# Tuning a helical minibinder against the nsrH helix-turn-helix domain

The starting design was a 79-residue minibinder that laid two helices against the HTH iclR-type domain of the transcriptional coactivator nsrH from Aspergillus novofumigatus. Every structure and binding outcome here was computed, not measured.

Target sequence: ASQVSEILACLRWLGEFQILACIPLMGSAPIKDIADLTNVPESRLRRIIRLTATAGFLREPERDHVAHTPL

Starting binder: SEEERARDAREIARLLQKAMRGFLAYNLRYAHHLQALVDPGISGRELEELLPSAKRLKRDADEAHDELVSFIEAVEAEQ

A model of the two together, with the target as the first chain:
């Protein structure tokens, strides 16, 4: 239950700062580039991406890169 | 019981997937609307259609979120 609450809070943050639209629909992008583009702290973005990846929402296909999960 | 907890966990996972998909769909459509606001090639009619579409997706996403939260609250109340 608390894991779900953390995931939902991460989703809200991603929506608030419009992160999801900055992630390419195909392939991946460096987390640093996304953070710079959206003016959010890279370390916070990385943590949020990794938490949502445990639920299958986003992916880290290689170190410090982010991609959408297909579907 | 262990069987009940397993069934509840599977339903929570299903509802979470539904909520995550709805959230993504809404966010991408809303971003499309924002991009269209600054695109000089977009007609007023085309722009008028994007916002209601995003609002429908937001309602669907909110409903999925609420369904998930309500289910979790019901499960926790019974424990």
């Amino acid at each position: 239950a608390s894991q779900v609450s953390e995931i939902l809070a991460c989703l809200r943050w991603l929506g608030e700062f419009q992160i999801l639209a900055c992630i390419p629909l195909m392939g991946s992008a460096p987390i640093k580039d996304i953070a710079d583009l959206t003016n959010v702290p890279e370390s916070r973005l990385r943590r949020i991406i990794r938490l949502t990846a445990t639920a299958g929402f986003l992916r880290e296909p290689e170190r410090d890169h982010v991609a959408h999960t297909p579907l | 019981s262990e069987e009940e907890r397993a069934r509840d966990a599977r339903e929570i996972a299903r509802l979470l997937q539904k909520a995550m998909r709805g959230f993504l769909a809404y966010n991408l459509r809303y971003a499309h609307h924002l991009q269209a606001l600054v695109d000089p090639g977009i007609s007023g009619r085309e722009l008028e259609e994007l916002l209601p579409s995003a609002k429908r997706l937001k309602r669907d996403a909110d409903e999925a979120h609420d369904e998930l939260v309500s289910f979790i609250e019901a499960v926790e109340a019974e424990q």

The interface was mostly hydrophobic. On binder helix 1, Met20 rested on target Leu11, Ala55 and Phe57, while Phe23 covered target Leu11, Gly15 and Leu20. Further along, binder Leu24 met target Leu20 and Phe57, Asn27 met target Leu20, and Leu28 met target Ala21. From helix 2, binder Leu68 and Ile72 reached target Val4, with Leu68 also touching target Leu8.

Each trial made replacements in the incumbent, meaning the best binder so far.

## Trial 1

When Leu16 to Tyr, Leu24 to His, Asn27 to Gln and Glu76 to Trp were introduced, the predicted complex was far weaker. No reliable pose emerged. Histidine may have been too polar for target Leu20 and Phe57, where binder Leu24 had rested, but any of the replacements could have contributed.

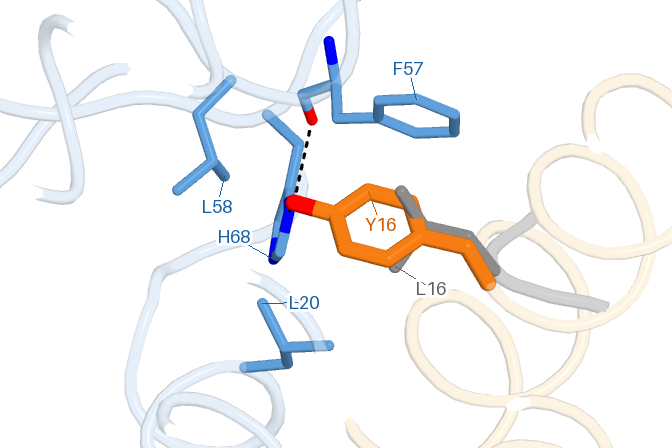
Leu16 to Tyr, with the old binder laid onto the new pose, showing the old side chain in gray, the new in orange, and target Leu20, Phe57, Leu58 and His68 in blue. Only one of the repeated predictions is pictured each time, with dashes for its possible hydrogen bonds; the text counts only contacts that most of the models share.

## Trial 2

Met20 to Ile, Leu34 to Ser, His65 to Trp and Ile72 to Val, compared with the incumbent, were predicted to reduce affinity sharply. The binder could not be placed with confidence. Isoleucine branches near the backbone and perhaps could not follow methionine's flexible reach across target Leu11, Ala55 and Phe57.

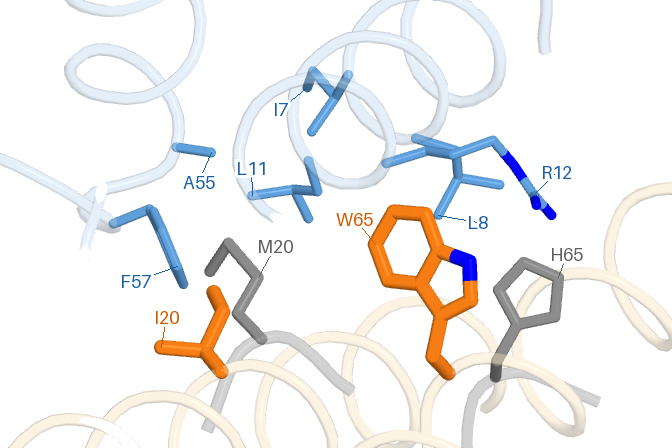
Met20 to Ile and His65 to Trp, with target Leu8, Leu11, Arg12 and Phe57.

## Trial 3

For Leu16 to Phe, Asn27 to Tyr, Leu28 to Tyr and Leu34 to Glu, the computed verdict was strongly destabilizing for binding. The pose was uncertain, although neighboring tyrosines plausibly crowded target Leu20 and Ala21, where smaller side chains had fitted.

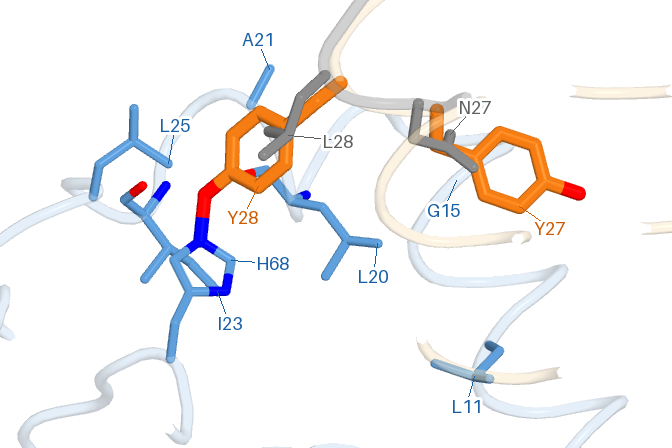
Leu28 to Tyr and Asn27 to Tyr, with target Gly15, Leu20 and Ala21.

## Trial 4

After Met20 to Ile, Leu24 to Ile, Leu34 to Val and His65 to Gln, the modelled binder held on far more loosely than the incumbent. It shifted, bringing binder Ile24 and Leu28 against target Leu71. Binder residue 20 lost target Leu11, and Phe23 left target Leu11, Gly15 and Leu20 for Phe57. The new contacts apparently could not repay the loss of that central packing.

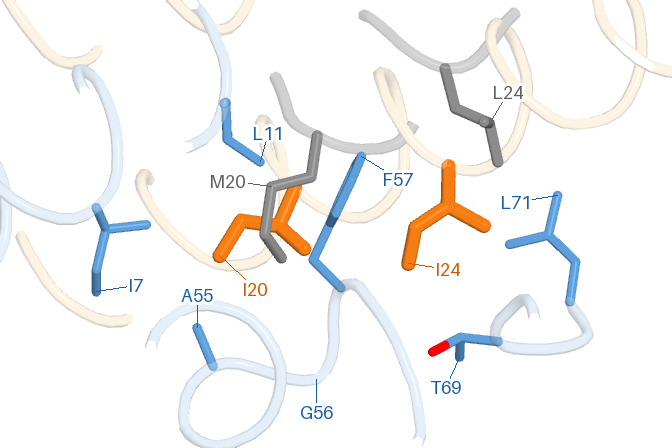
Met20 to Ile and Leu24 to Ile, with target Leu11, Ala55, Phe57 and Leu71.

## Trial 5

With Leu16 to Met, Met20 to Leu, Phe23 to Ile and Ile72 to Met, the predicted grip loosened greatly, leaving no trustworthy pose. All these positions stayed hydrophobic, which suggested that shape mattered. Target Gly15 has no side chain, so it offers a flat patch that may suit a ring better than a branched isoleucine.

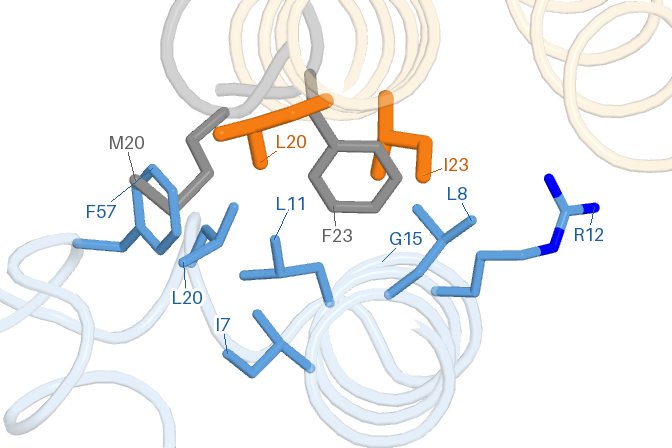
Phe23 to Ile and Met20 to Leu, with target Leu11, Gly15, Leu20 and Phe57.

## Trial 6

Should Asn27 to Tyr, Leu28 to Tyr and Leu68 to Thr be made, the prediction ran, recognition would deteriorate badly. As in trial 3, the paired tyrosines came with an unresolved pose. The repeat cast suspicion on bulk near target Leu20 and Ala21, without singling out either ring.

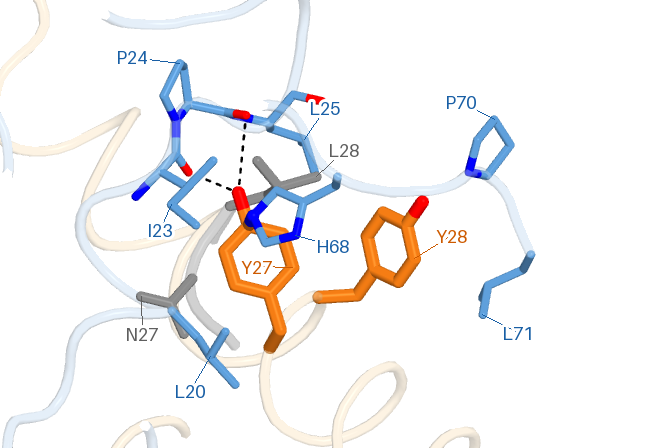
Asn27 to Tyr and Leu28 to Tyr, with the old binder laid onto the new pose beside target Leu20, Ile23 and His68.

## Trial 7

When Glu4 to Gln, Ala19 to Val, Phe23 to Tyr and Leu68 to Ala were introduced, the predicted complex was tighter, and this variant became the incumbent.

Binder Val19 packed against target Leu8 and Leu11, where alanine had made no lasting contact. Tyr23 kept a ring over target Leu11 and Gly15 while exchanging target Leu20 for Arg12. The smaller Ala68 retained only target Leu8, and Gln4 stayed off the interface. The pose also moved, seating binder Leu16 on target Leu8 and Phe57. Adding bulk on one helix while trimming the other may have let the pair settle better, though no replacement was tested alone.

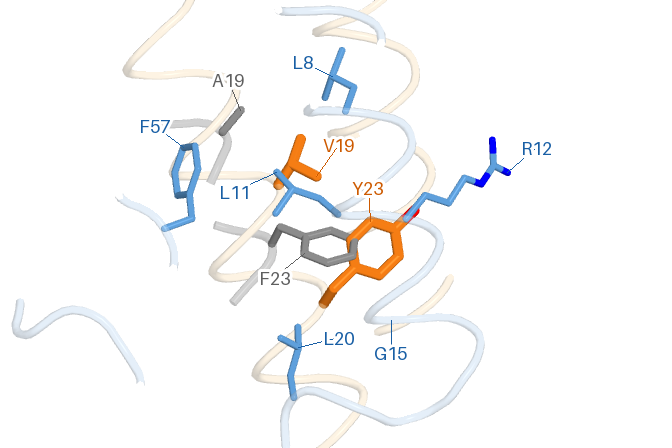
Phe23 to Tyr and Ala19 to Val, with target Leu8, Leu11, Arg12 and Gly15.

## Trial 8

Asn27 to Phe, Val69 to Phe and Glu76 to Ile were predicted to reduce affinity far below the incumbent's. No dependable pose remained. In the incumbent, binder Asn27 hydrogen-bonded to target Gln18 and to the backbone of target Gly15, Ile19 and Leu20. An amide can both donate and accept such bonds, and losing them to a phenyl ring was a likely cost.

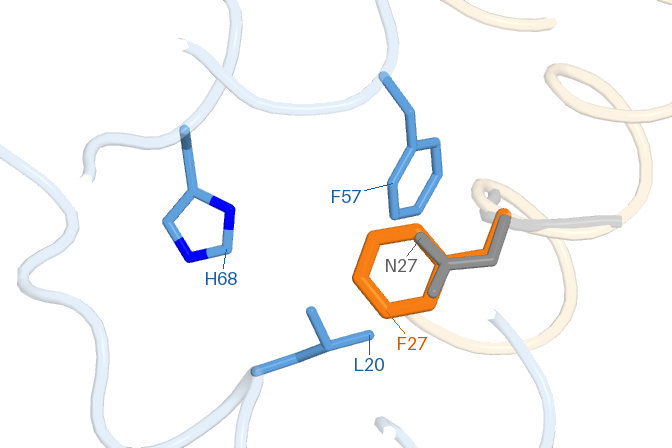
Asn27 to Phe, with the old binder laid onto the new pose beside target Leu20, Phe57 and His68.

## Trial 9

For Leu16 to Val and Tyr26 to Leu, the computed verdict was heavily destabilizing for binding, with the placement left in doubt. Binder Tyr26 had both packed against and hydrogen-bonded to target Gln18, and leucine's side chain could not supply that bond. Shortening binder Leu16 may also have hurt.

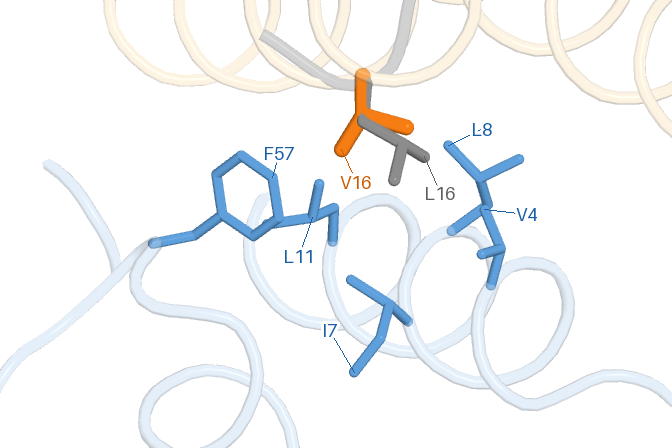
Leu16 to Val, with target Val4, Leu8 and Phe57.

## Trial 10

After Leu16 to Val and Gln17 to Arg, the binder was predicted to hold on more loosely than the incumbent. Val16 kept target Leu8 and Phe57 but lost Val4, while Arg17 only grazed target Phe57. Binder Met20 also lost that ring. This milder setback hinted that removing Tyr26 had contributed in trial 9.

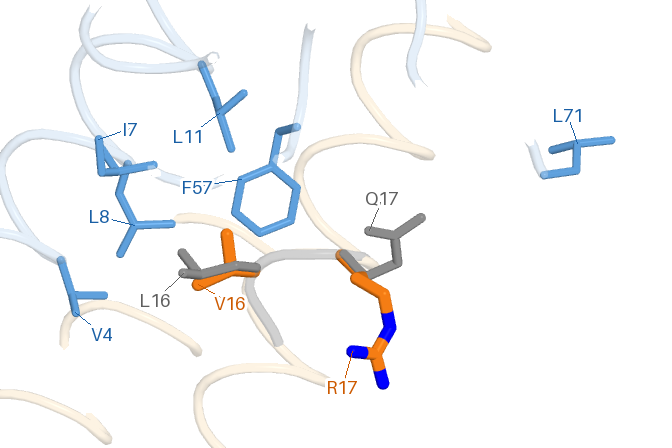
Leu16 to Val and Gln17 to Arg, with target Val4, Leu8, Phe57 and Leu71.

## Trial 11

With Tyr26 to Asp and Ile72 to Val, the modelled grip loosened drastically. No convincing pose was found. Short, charged aspartate probably could not reproduce tyrosine's reach to target Gln18, while valine offered less surface to target Val4 and Leu8.

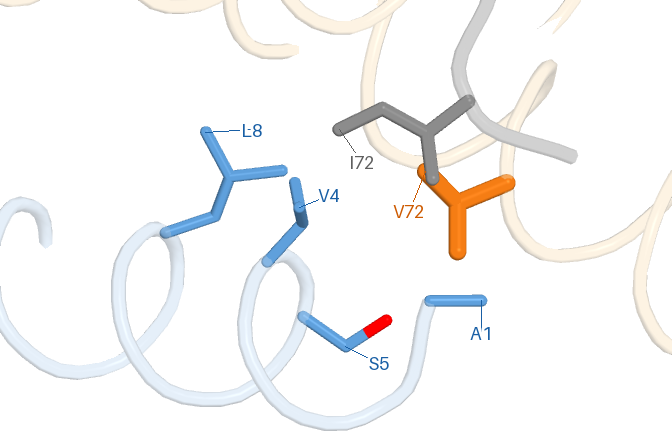
Ile72 to Val, with target Val4, Ser5 and Leu8.

## Trial 12

With Leu16 to Val, Tyr30 to Ile, His65 to Phe and Ile72 to Val, recognition was expected to continue essentially unaltered, and the incumbent stayed. Binder Ile30 still met target Gln18, and Phe65 still met target Leu8 and Arg12, although Val72 made only glancing contact. Both valines were tolerated here, pointing further toward Tyr26 as the sensitive site in trials 9 and 11.

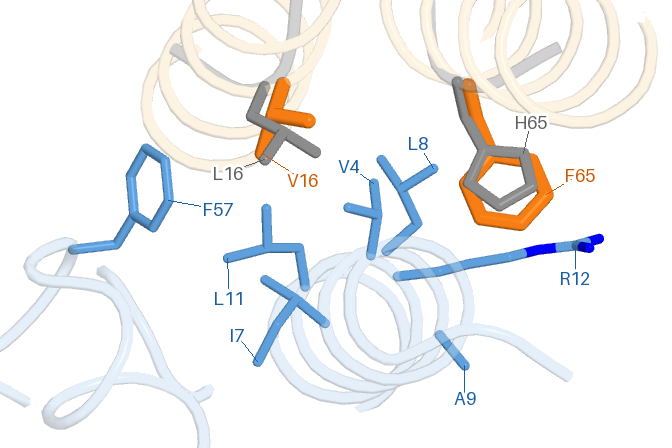
Leu16 to Val and His65 to Phe, with target Leu8, Arg12 and Phe57.

## Trial 13

When Met20 to Tyr and Leu24 to Val were introduced, the predicted complex was slightly tighter, and both were carried forward. Binder Tyr20 kept target Leu11 and Phe57, traded target Leu20 for Leu71, and hydrogen-bonded to target His68 and the Phe57 backbone. Val24 preserved the contact with target Leu20. The ring may have filled this hydrophobic site better, perhaps helped by its smaller neighbor.

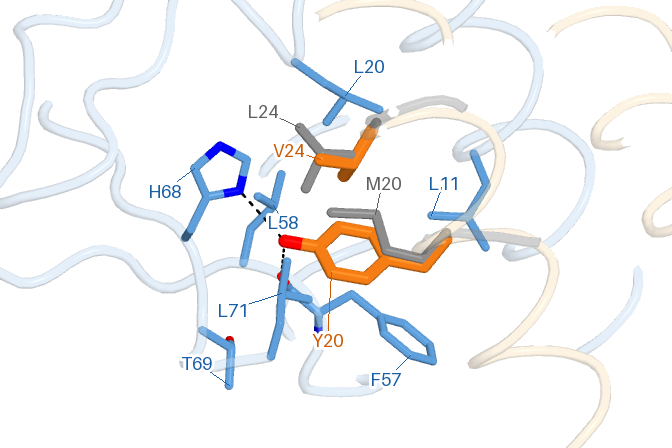
Met20 to Tyr and Leu24 to Val, with target Leu11, Leu20, Phe57 and His68.

## Trial 14

Tyr20 to Leu, Asp62 to Glu and Ala68 to Thr, compared with the incumbent, were predicted to roughly preserve affinity, and were not kept. The new leucine lost tyrosine's hydrogen bonds but packed against target Leu11, Leu20 and Phe57. Binder Glu62 brought a like charge near target Glu16, while His65 gained a hydrogen bond to target Arg12. Gains and losses may have cancelled.

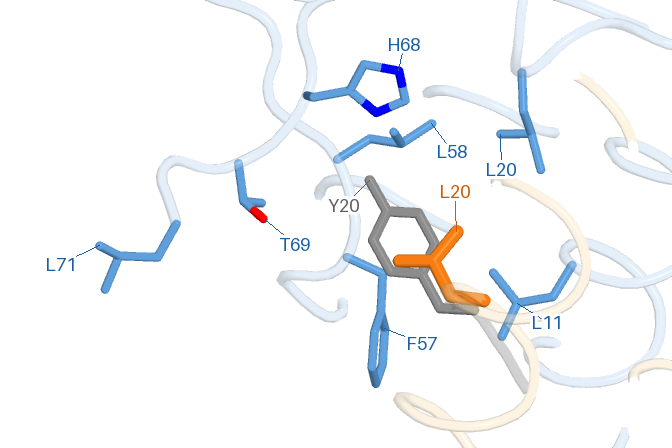
Tyr20 to Leu, with target Leu11, Leu20, Phe57 and His68.

## Trial 15

For Val24 to Leu and Ala31 to Lys, the computed verdict was about neutral for binding, so the incumbent stood. Binder Leu24 reached target His68, and Lys31 hydrogen-bonded to the backbone of target Ala21. Possibly offsetting these gains, binder Tyr20 lost its bond to the target Phe57 backbone, and Asn27 its packing against target Gly15.

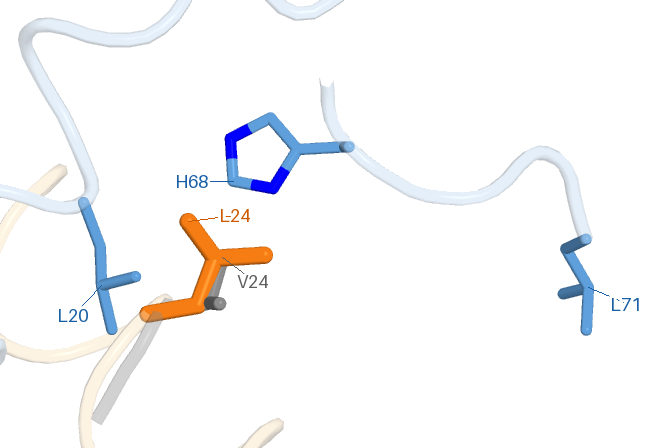
Val24 to Leu, with target Leu20, His68 and Leu71.

## Trial 16

After Leu16 to Ala, Tyr20 to Phe and Ile72 to Val, the modelled binder held on slightly more tightly and became the incumbent. Phe20 nestled against target Leu11, Phe57 and Leu58 without tyrosine's hydrogen bonds, suggesting that the hydroxyl was dispensable. Ala16 merely brushed the target, and Val72 kept target Val4 but lost Leu8. These thinner contacts did not readily explain the gain.

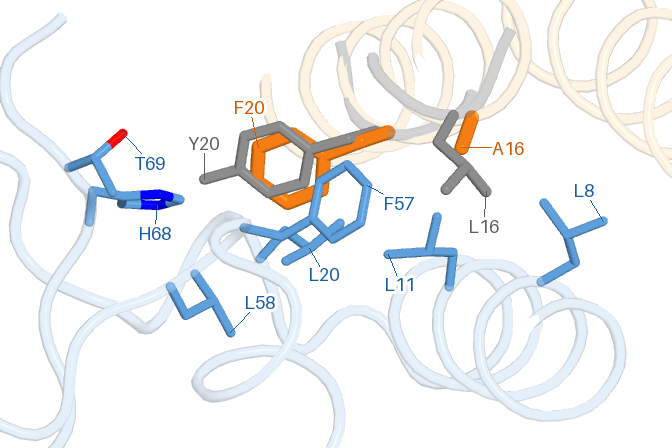
Tyr20 to Phe and Leu16 to Ala, with target Leu8, Leu11, Phe57 and Leu58.

## Trial 17

With Val24 to Leu, His65 to Phe and Glu73 to Arg, the predicted grip neither tightened nor loosened appreciably, and the incumbent remained. Binder Leu24 still lay on target Leu20, Phe65 took over histidine's packing against target Leu8 and Arg12, and Arg73 found no steady partner. Either ring seemed adequate at binder position 65.

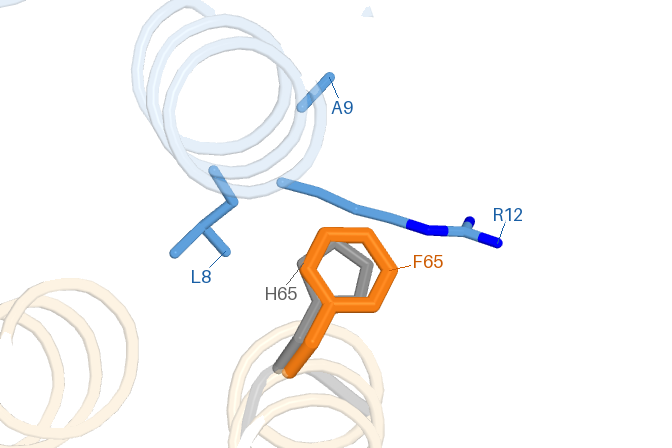
His65 to Phe, with target Leu8, Ala9 and Arg12.

## Trial 18

Were Tyr26 to Ser and Asp62 to Glu made, recognition was predicted to deteriorate severely. The variant had no credible pose. Glu62 had been tolerated in trial 14, so the likelier cause was losing the tyrosine's packing and hydrogen bond with target Gln18. Serine has a hydroxyl too, but far less reach.

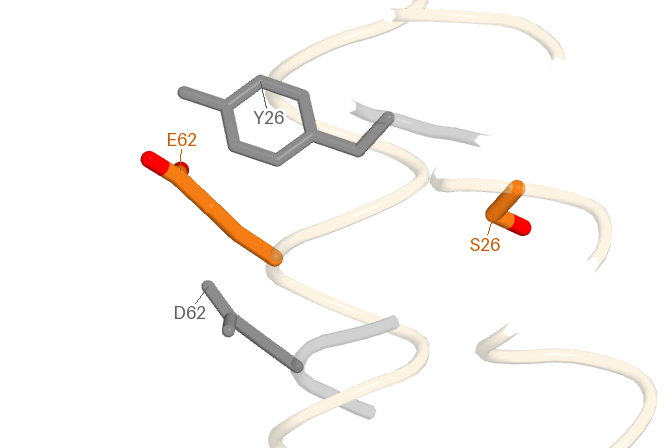
Tyr26 to Ser and Asp62 to Glu, with the old binder laid onto the new pose and no target residue near enough to draw.

## Trial 19

When Ala16 to Val, Phe20 to Tyr, Gly41 to Lys and His65 to Phe were introduced, the predicted complex was slightly weaker. Binder Tyr20 regained its bonds to target His68 and the Phe57 backbone but lost target Leu58, while Val16 packed against target Leu8 and Phe57. Stripping water from the hydroxyl may have cost what those bonds returned. Lys41 made no lasting target contact, though replacing glycine could have strained the binder's loop.

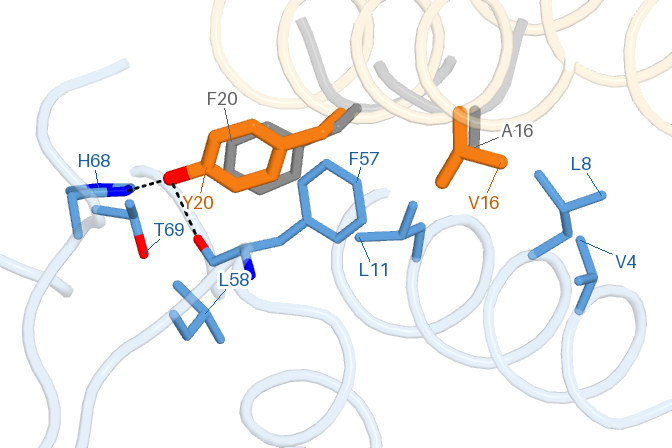
Phe20 to Tyr and Ala16 to Val, with target Leu8, Phe57, Leu58 and His68.

## What this target wants from a binder

The best design came from trial 16 and was predicted to bind far better than the start. It carried Gln4, Ala16, Val19, Phe20, Tyr23, Val24, Ala68 and Val72.

Final binder: SEEQRARDAREIARLAQKVFRGYVAYNLRYAHHLQALVDPGISGRELEELLPSAKRLKRDADEAHDEAVSFVEAVEAEQ

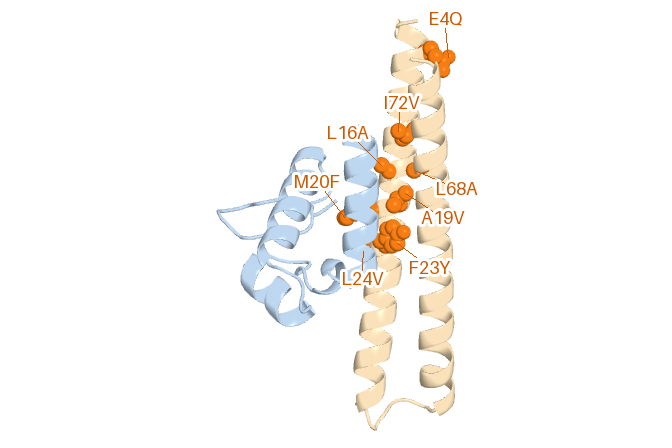
The final complex, with the target pale blue, the binder pale orange and side chains that differ from the start as orange spheres.

Replacements always came in groups, so preferences at single positions remained inferences. The predictions favored a hydrophobic center on binder helix 1: valine at 19 against target Leu11, phenylalanine at 20 against target Leu11, Phe57 and Leu58, an aromatic ring at 23 over target Gly15, and valine or leucine at 24 against target Leu20. Beside it, they favored keeping binder Tyr26 on target Gln18, Asn27 bonded to the target backbone, and Leu28 on target Ala21.

On helix 2, the favored design set compact side chains at 68, 69 and 72 against target Val4 and Leu8, and a ring at 65 against target Leu8 and Arg12. Binder Lys58 formed a salt bridge with target Glu16, and Glu76 a hydrogen bond with target Ser2.

The predictions argued against replacing binder Tyr26 or Asn27, against isoleucine at 20 or 23, and against paired tyrosines at 27 and 28. They favored a well-fitted hydrophobic center and intact polar anchors over simply adding bulk or hydrogen bonds.